# Reshaping a minibinder against the copper chaperone PCu(A)C

Let's begin with a methionine. It lay on a strand of our target, the copper chaperone PCu(A)C from Pseudomonadota, offering a binder both a backbone to pair with and a flexible, greasy side chain to lean on.

Here is the target: MLRTLTLLITGLAMALLAGCQPPAQLLVEKAELQLSPVAESPSVLYFTIRGGPSDTVLRSISSPNILRLEMHETVEENGMSMMKPITAVAVPSRGKVEFERGGKHVMVWGVDAAARKAGKATFLFSFSNGEKIEVDAALKALKPHDGMAH

And here is the starting binder, 90 residues long: MKYRVFVNWFPDDEDESISVEDVKKVLKELFEKQGLSLDDFELIESGNDGYIIEEVEKPPKNISERAKVYNSETGKEITVDIFVWAEKID

Structure prediction before any mutation:
Amino acid sequence: MLRTLTLLITGLAMALLAGCQPPAQLLVEKAELQLSPVAESPSVLYFTIRGGPSDTVLRSISSPNILRLEMHETVEENGMSMMKPITAVAVPSRGKVEFERGGKHVMVWGVDAAARKAGKATFLFSFSNGEKIEVDAALKALKPHDGMAH
Amino acid sequence: MKYRVFVNWFPDDEDESISVEDVKKVLKELFEKQGLSLDDFELIESGNDGYIIEEVEKPPKNISERAKVYNSETGKEITVDIFVWAEKID
């Protein structure tokens, strides 16, 4: 009886400790805008989403510095890496969703002069649970080919 | 119905550059996989990075390819993200 009760108390305590996790927080991190060299050509946005305490869905991305954005994913089809448009991205609780080279990405048109001068653009991520997350993406420019530096 | 085609590329390392001529070798292969010839497109270069902008009736498919591209100036093979995007013109 006493040994059985001791084992139950010990087991319950370990279960309680295993259940005490840090609060999950919905986050957008590592945002980077790979800038095309020509303003009329699309640039590419990458980032990582960290899931919060419950499942959610990324519904939209917007920016005061950007004319137009479209989310895409890379899909292998018939030996080609095709771009498929996506309009919503599931974010599992405590999960990770990456927008990375060779995977999901955001095509970005019309990066304004203010963002180019600042070296960053501000993006607003809107989720189905009503959360909105604002992050800055660092602008990454292509190195000029053939020594265009004067 | 006409389309404008954008071709962008981004070396994986931001400190690297790649010539239009070296990227075109891979672009030719990507177009051939879809039964297209790159030579049938009017290539409009923008700046020194060789963007292709043209108006066509039969566009390529939208592609996001991580390609190995031989850099003829350095003698090294580098990874380049190549994007082909056809946009409908109103």

All the structures and binding effects that follow were predicted by computation, and none was measured.

That methionine was the target's M83. The binder's N62 paired with its backbone, while F83 and W85, on binder strand 4, rested against it. Each candidate was built from the best design so far, the incumbent, and compared with it.

## I18F+S46D

Both changes fell in binder loops, where I18 grazed the target's H145 and S46 its V38. The candidate scored level with the incumbent and was not kept. D46 settled against target V38, while F18 still only brushed H145. Elsewhere, binder R4 gained a salt bridge to target E40 and binder F10 left target V44, so gains and losses may have cancelled.

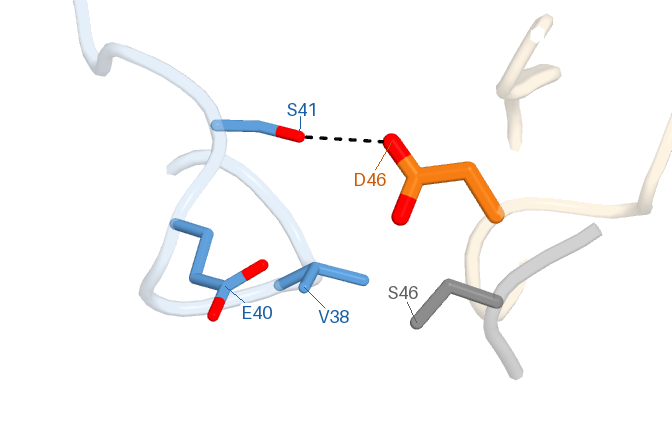
S46D near target V38, E40 and S41, with the old side chain gray, the new one orange and target residues blue. The close-ups each come from a single predicted structure, whose polar contacts are dashed; the description keeps to bonds found in a majority of the models.

## Q34F+V84W

The binder's Q34, on its helix, rested on target M80, and V84 on strand 4 skimmed target M83. This pair scored far below the incumbent. The new rings touched the same methionines much as before, so the contacts did not explain the drop.

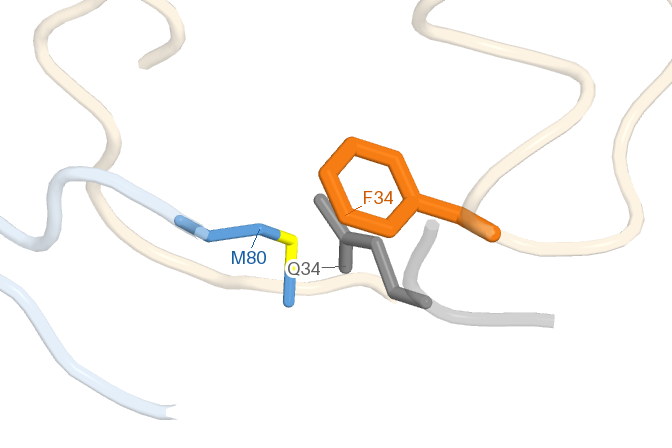
Binder change Q34F beside target M80.

## F10L+R66G

On binder strand 1, F10 lay across the target's Q34, S36, V44 and L142. On strand 3, R66 leaned on target G102 and the like-charged R101. The result scored below the incumbent. Leucine reached only target P37 and L142, and glycine held nothing steadily. Lost packing probably outweighed any relief from charge repulsion.

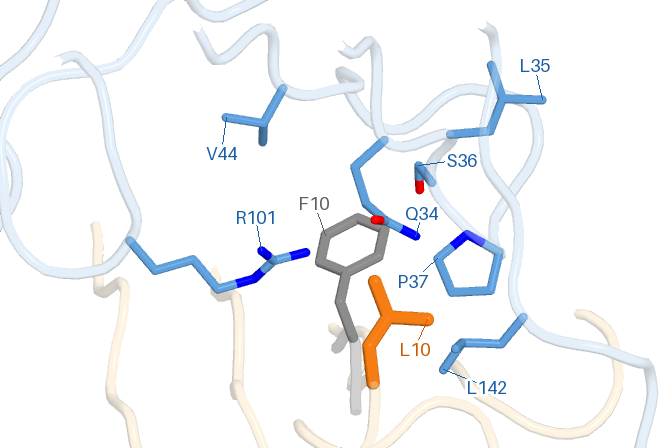
F10L among target Q34, S36, P37, V44 and L142.

## Y51F+E87V

Y51, on binder strand 2, brushed target V38 and S41, while E87 on strand 4 formed a salt bridge with target R68. Together the changes scored below the incumbent. Neither new residue kept a steady contact. The missing salt bridge was the likelier cost, though the pair did not isolate it.

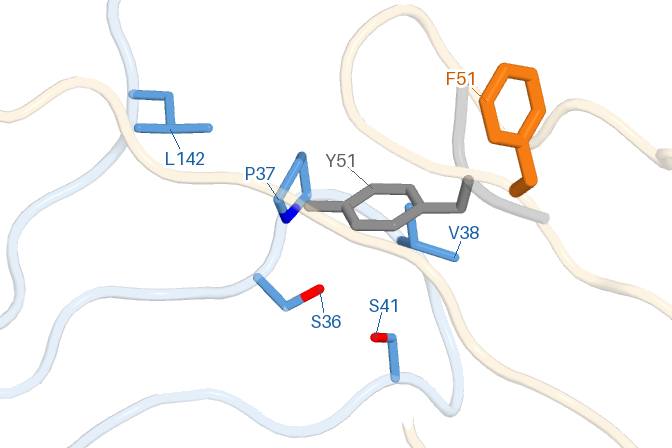
Y51F near target P37, V38 and S41.

## D15A+I18N

These binder loop residues made only glancing contacts, D15 with target K143 and I18 with target H145. The candidate scored far below the incumbent, and it could not be placed reliably on the target. Such faint contacts hardly explained that; perhaps the loop's own shape was disturbed.

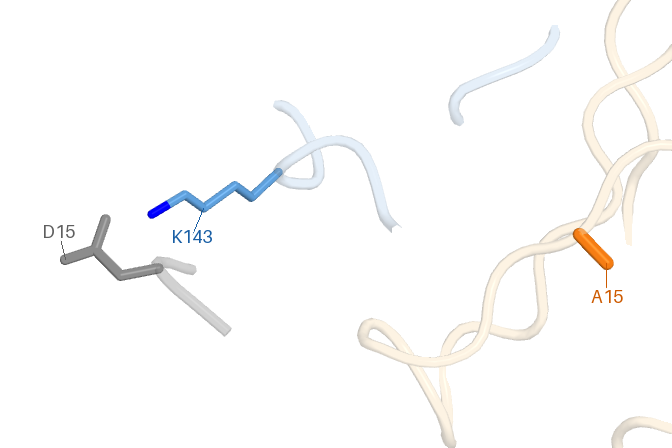
D15A laid onto the incumbent's pose, beside target K143.

## E16M+L30V

Binder E16, in the same loop, grazed target K143, and L30 on the helix had no lasting target contact. Here the candidate scored on a par with the incumbent, which stayed. Neither replacement engaged the target steadily, suggesting that these positions mattered little to this interface.

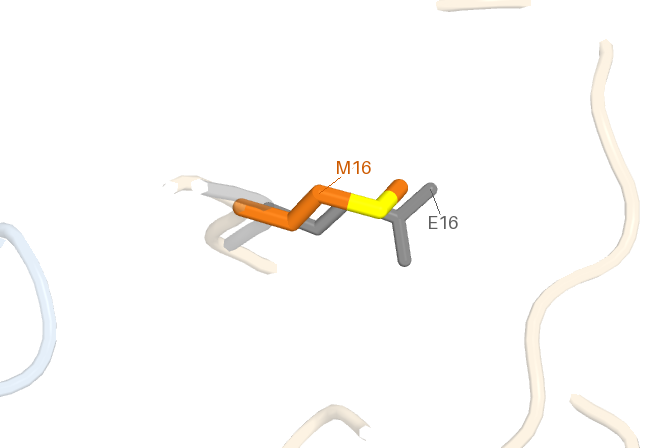
E16M, with no target residue close enough to draw.

## F10L+D12W

Binder F10 covered the patch around target V44 and L142, and D12, in the following loop, formed a salt bridge with target R101. This combination scored far below the incumbent. L10 kept target Q34 and L142 and made a backbone hydrogen bond to R101, but lost S36 and V44. W12 lay against that arginine. The smaller leucine and the lost charge pair may both have hurt.

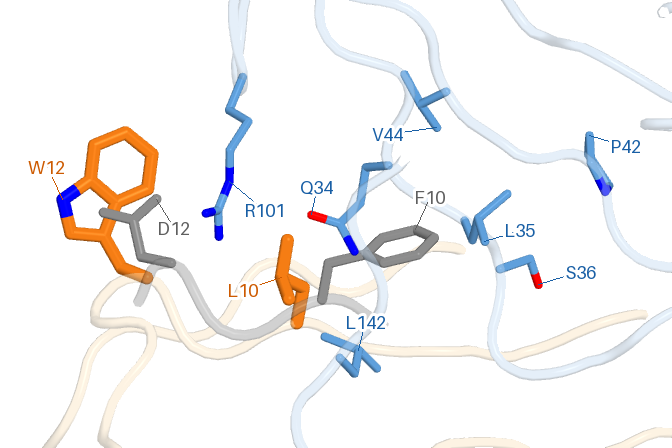
F10L+D12W with target Q34, S36, V44, R101 and L142.

## D12E+Q34S

Next came a longer acid for binder D12, the partner of target R101, and a shorter side chain for binder Q34, which sat on target M80. The candidate scored far below the incumbent. E12 found no steady partner despite keeping the charge, and S34 scarcely reached the methionine. Side-chain length plausibly mattered at either position.

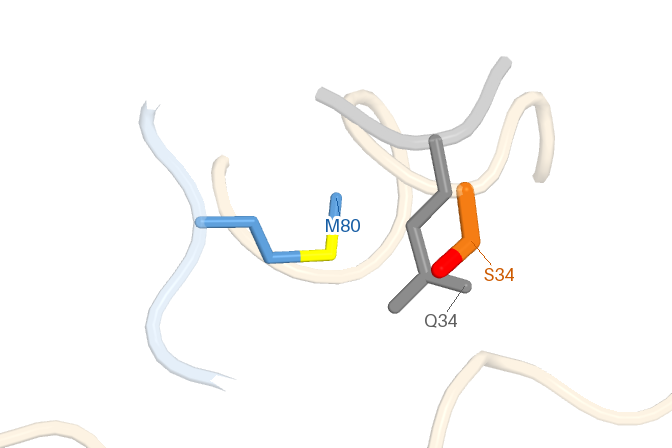
Binder change Q34S next to target M80.

## Y51E+F83K

Binder Y51 skimmed target V38 and S41, whereas F83 nestled against the target's V44, M83 and H105. With both rings exchanged for charges, the design scored far below the incumbent. No dependable binding arrangement emerged. Burying lysine in a largely nonpolar patch was a likely penalty, although the glutamate could have contributed.

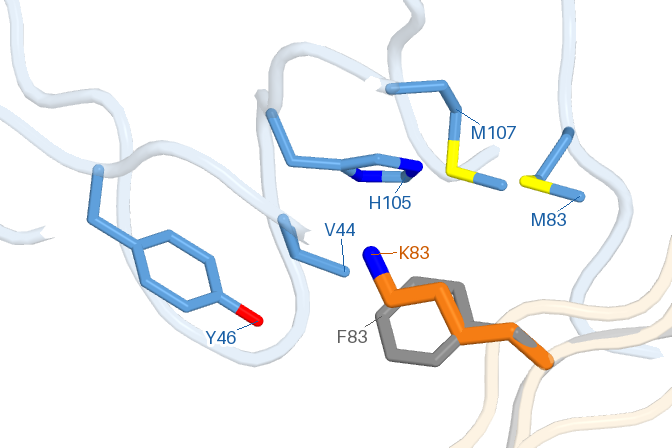
F83K laid onto the incumbent's pose, among target V44, Y46, M83, H105 and M107.

## F10S+Q34F

Binder F10 spanned target Q34, S36, V44 and L142, and the binder's own Q34 touched target M80. This candidate scored far below the incumbent, with no trustworthy placement on the target. Serine probably could not fill the ring's space, but Q34F had also appeared in an earlier steep drop, so the blame stayed unassigned.

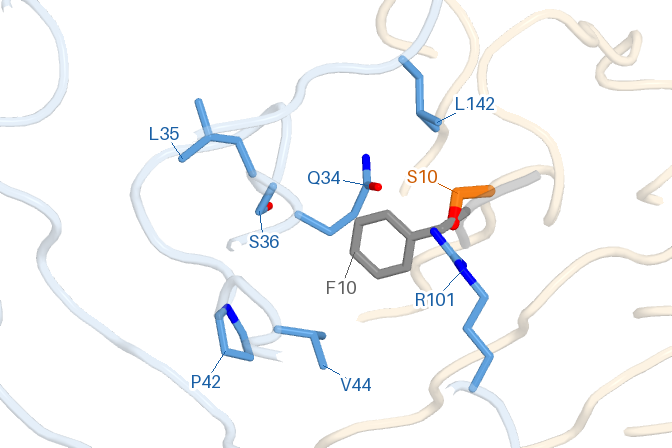
F10S facing target Q34, S36, V44 and L142.

## D12H+N62D

In separate binder loops, D12 paired with target R101, and N62 lay against target M83, hydrogen-bonding backbone to backbone. The pair scored far below the incumbent, and its position on the target was uncertain. Histidine lacked the negative charge that suited the arginine, which was one plausible cause; a new charge beside the methionine was another.

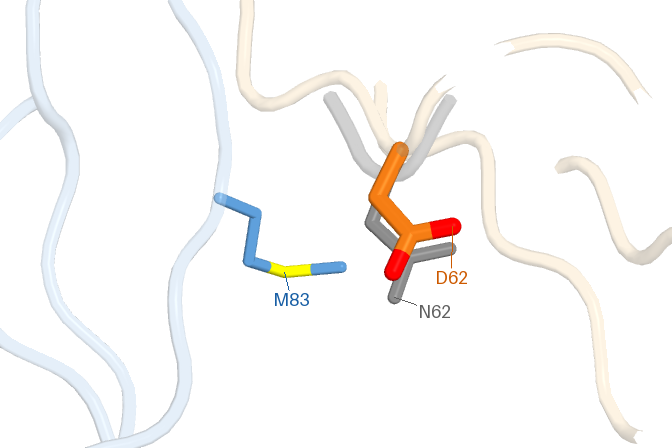
N62D beside target M83.

## N8E+S19N

N8 on binder strand 1 hydrogen-bonded to the backbone of target P42, and loop residue S19 rested on target H145. These changes scored far below the incumbent. E8 bonded to target S36 and S41 instead, and N19 only grazed H145. The binder also lost its E14 salt bridge to target K140 and its E73 bond to target H145, so the new bonds apparently did not compensate.

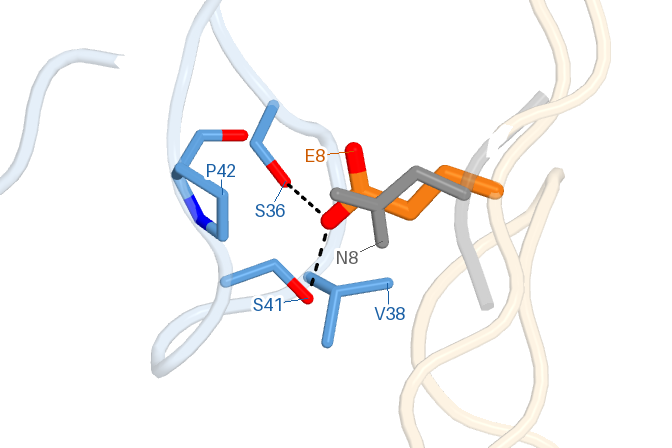
N8E among target S36, V38, S41 and P42.

## S19A+E87F

Binder S19 touched target H145, while E87 balanced the charge of target R68. The candidate scored far below the incumbent. A19 hardly reached the histidine, and F87 lay against the arginine with no salt bridge. Nearby, binder W85 gained target P42 but lost H72 and W109, so the damage may have spread along strand 4.

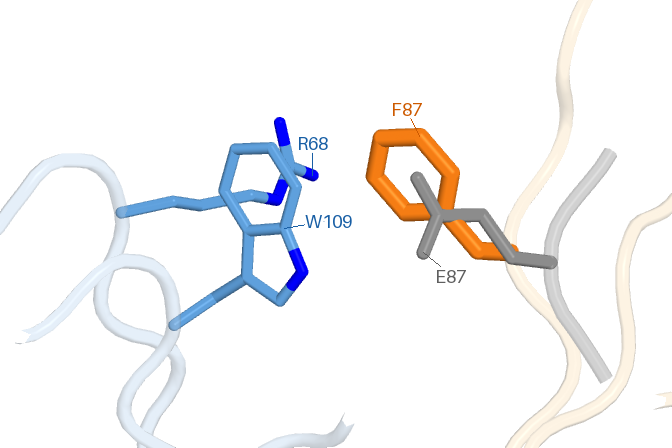
E87F with target R68 and W109.

## D15W+N62A

Binder D15 brushed target K143, and N62 held the backbone pairing with target M83. This one scored below the incumbent. W15 settled on the lysine, and A62 preserved the pairing, which needs no particular side chain. However, binder F10 lost target L142 and binder W85 lost target H72, possibly costing more than was gained.

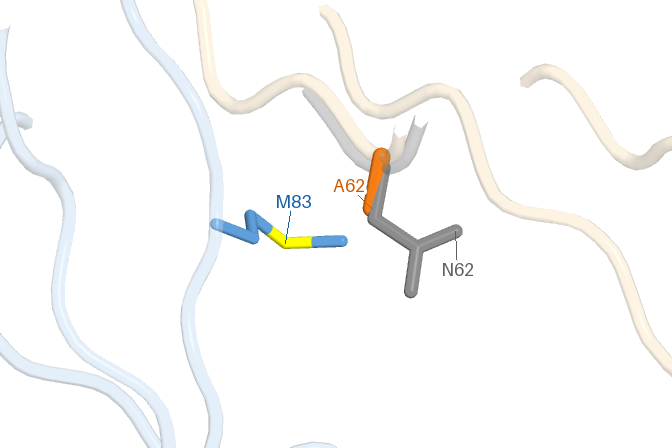
N62A against target M83.

## D15Q+R66D

Here binder D15, at the fringe of target K143, changed together with R66, which rested on target R101 and G102. The design scored far below the incumbent. Q15 made a backbone hydrogen bond to the lysine, but D66 only skimmed R101 and G102. You might have expected a salt bridge; aspartate was perhaps too short to form one or to preserve the packing.

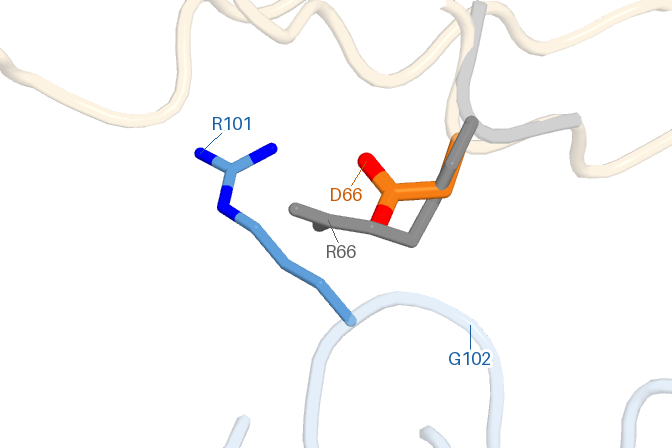
R66D near target R101 and G102.

## W9T+F83Y

W9 on binder strand 1 grazed target L142, and F83 sat against target V44, M83 and H105. The candidate scored below the incumbent. Y83 kept those contacts and added a hydrogen bond to target Y46, while T9 still grazed L142. Burying a hydroxyl, or removing tryptophan from the binder's fold, might have cost more than that bond returned.

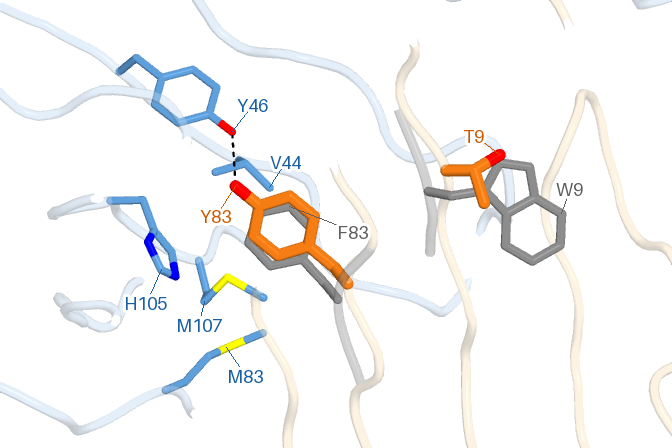
W9T+F83Y with target V44, Y46, M83, H105 and M107.

## N48D+D81T

Binder N48, in a loop, lightly touched target H145. D81 on strand 4 lay against target R101 and formed a salt bridge with it. This candidate scored above the incumbent and replaced it, carrying both changes forward. D48 now rested on the histidine, while T81 only brushed target Y46 and R101. That salt bridge was evidently dispensable here. The gain could have come from the closer histidine contact or from threonine's preference for strands.

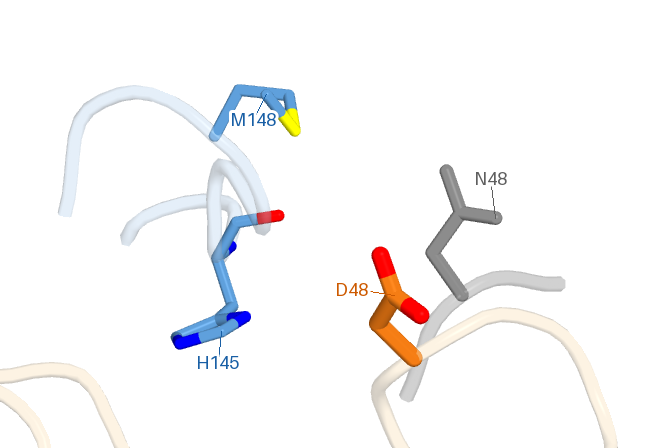
N48D beside target H145 and M148.

## S64A+R66H

On strand 3 of the new incumbent, S64 paired with the backbone of target S81 and touched target M83, while R66 leaned on target R101 and G102. The pair scored above the incumbent, and both changes were kept. A64 and H66 made the same contacts, so any explanation rested on chemistry. Alanine may have suited the methionine, and a mostly neutral histidine may have kept the packing without repelling the arginine.

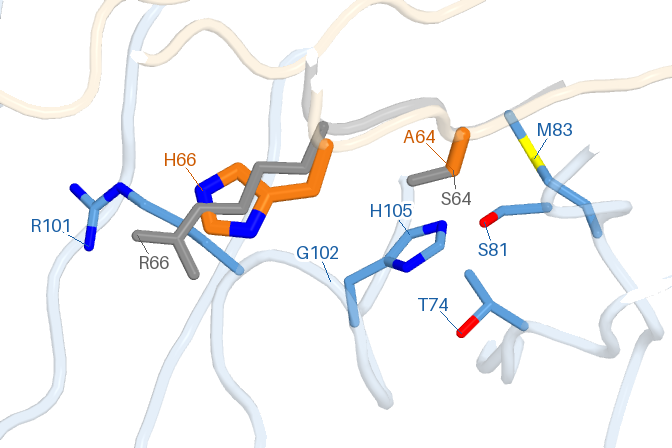
S64A+R66H with target S81, M83, R101 and G102.

## G47S+Y51F

Binder G47, in a loop, had no steady target contact, and Y51 by now rested on target P37 and V38. The candidate scored above the incumbent and took its place. S47 lay against P37 and hydrogen-bonded to its backbone, while F51 merely grazed V38. Binder N8 and F10 also gained contact with that proline. A snugger fit around it seemed the likely benefit, though neither change was tested alone.

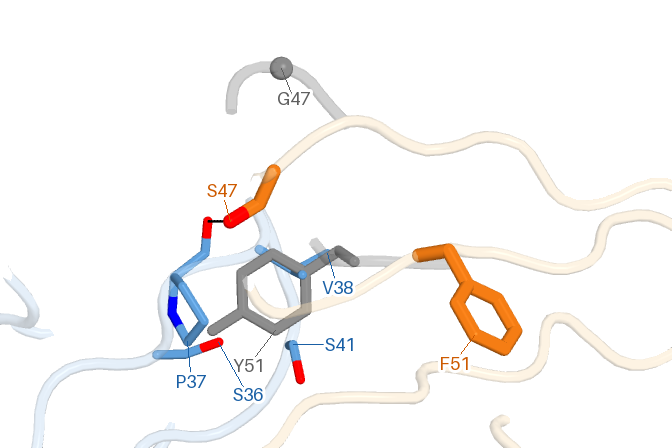
G47S+Y51F beside target S36, P37, V38 and S41.

## N48D+D81T+S64A+R66H+G47S+Y51F

The best design overall carried these changes. It scored far above the starting binder, and its interface was predicted with confidence.

Here is its sequence: MKYRVFVNWFPDDEDESISVEDVKKVLKELFEKQGLSLDDFELIESSDDGFIIEEVEKPPKNIAEHAKVYNSETGKEITVTIFVWAEKID

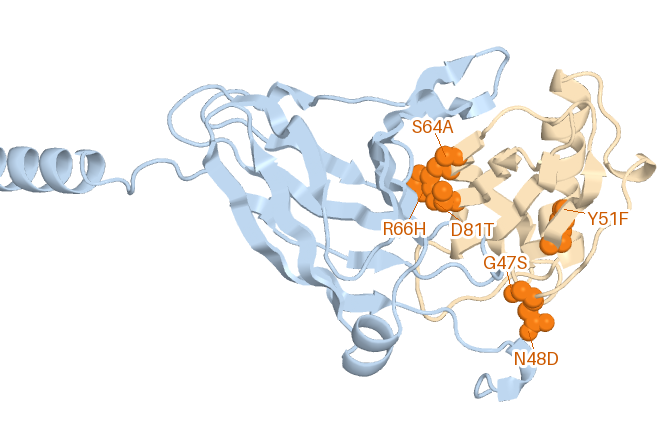
The whole final complex, with the target pale blue, the binder pale orange and the changed side chains as orange spheres.

So what did this target want? Because changes came in pairs, the lessons for single positions remained inferences. The predictions favored an aromatic core: binder F10 against target L35, P37 and L142, binder F83 against target V44, M83, H105 and M107, and binder W85 against target H72, M83 and W109. Beside it, binder positions 62 and 64 paired with the backbone of target M83 and S81, and binder Q34 covered target M80.

Around that core, they favored binder acids D12 and E87 facing target R101 and R68, and D48 beside target H145. Small polar side chains at binder positions 8 and 47 suited the target's P37 loop, while histidine at 66 and threonine at 81 were the preferred neighbors of target R101.

The predictions argued against shrinking binder F10, putting a charge at 83, replacing D12 or E87, or cutting 66 down to glycine or aspartate. They favored new contacts that left the aromatic packing and those acid pairings intact.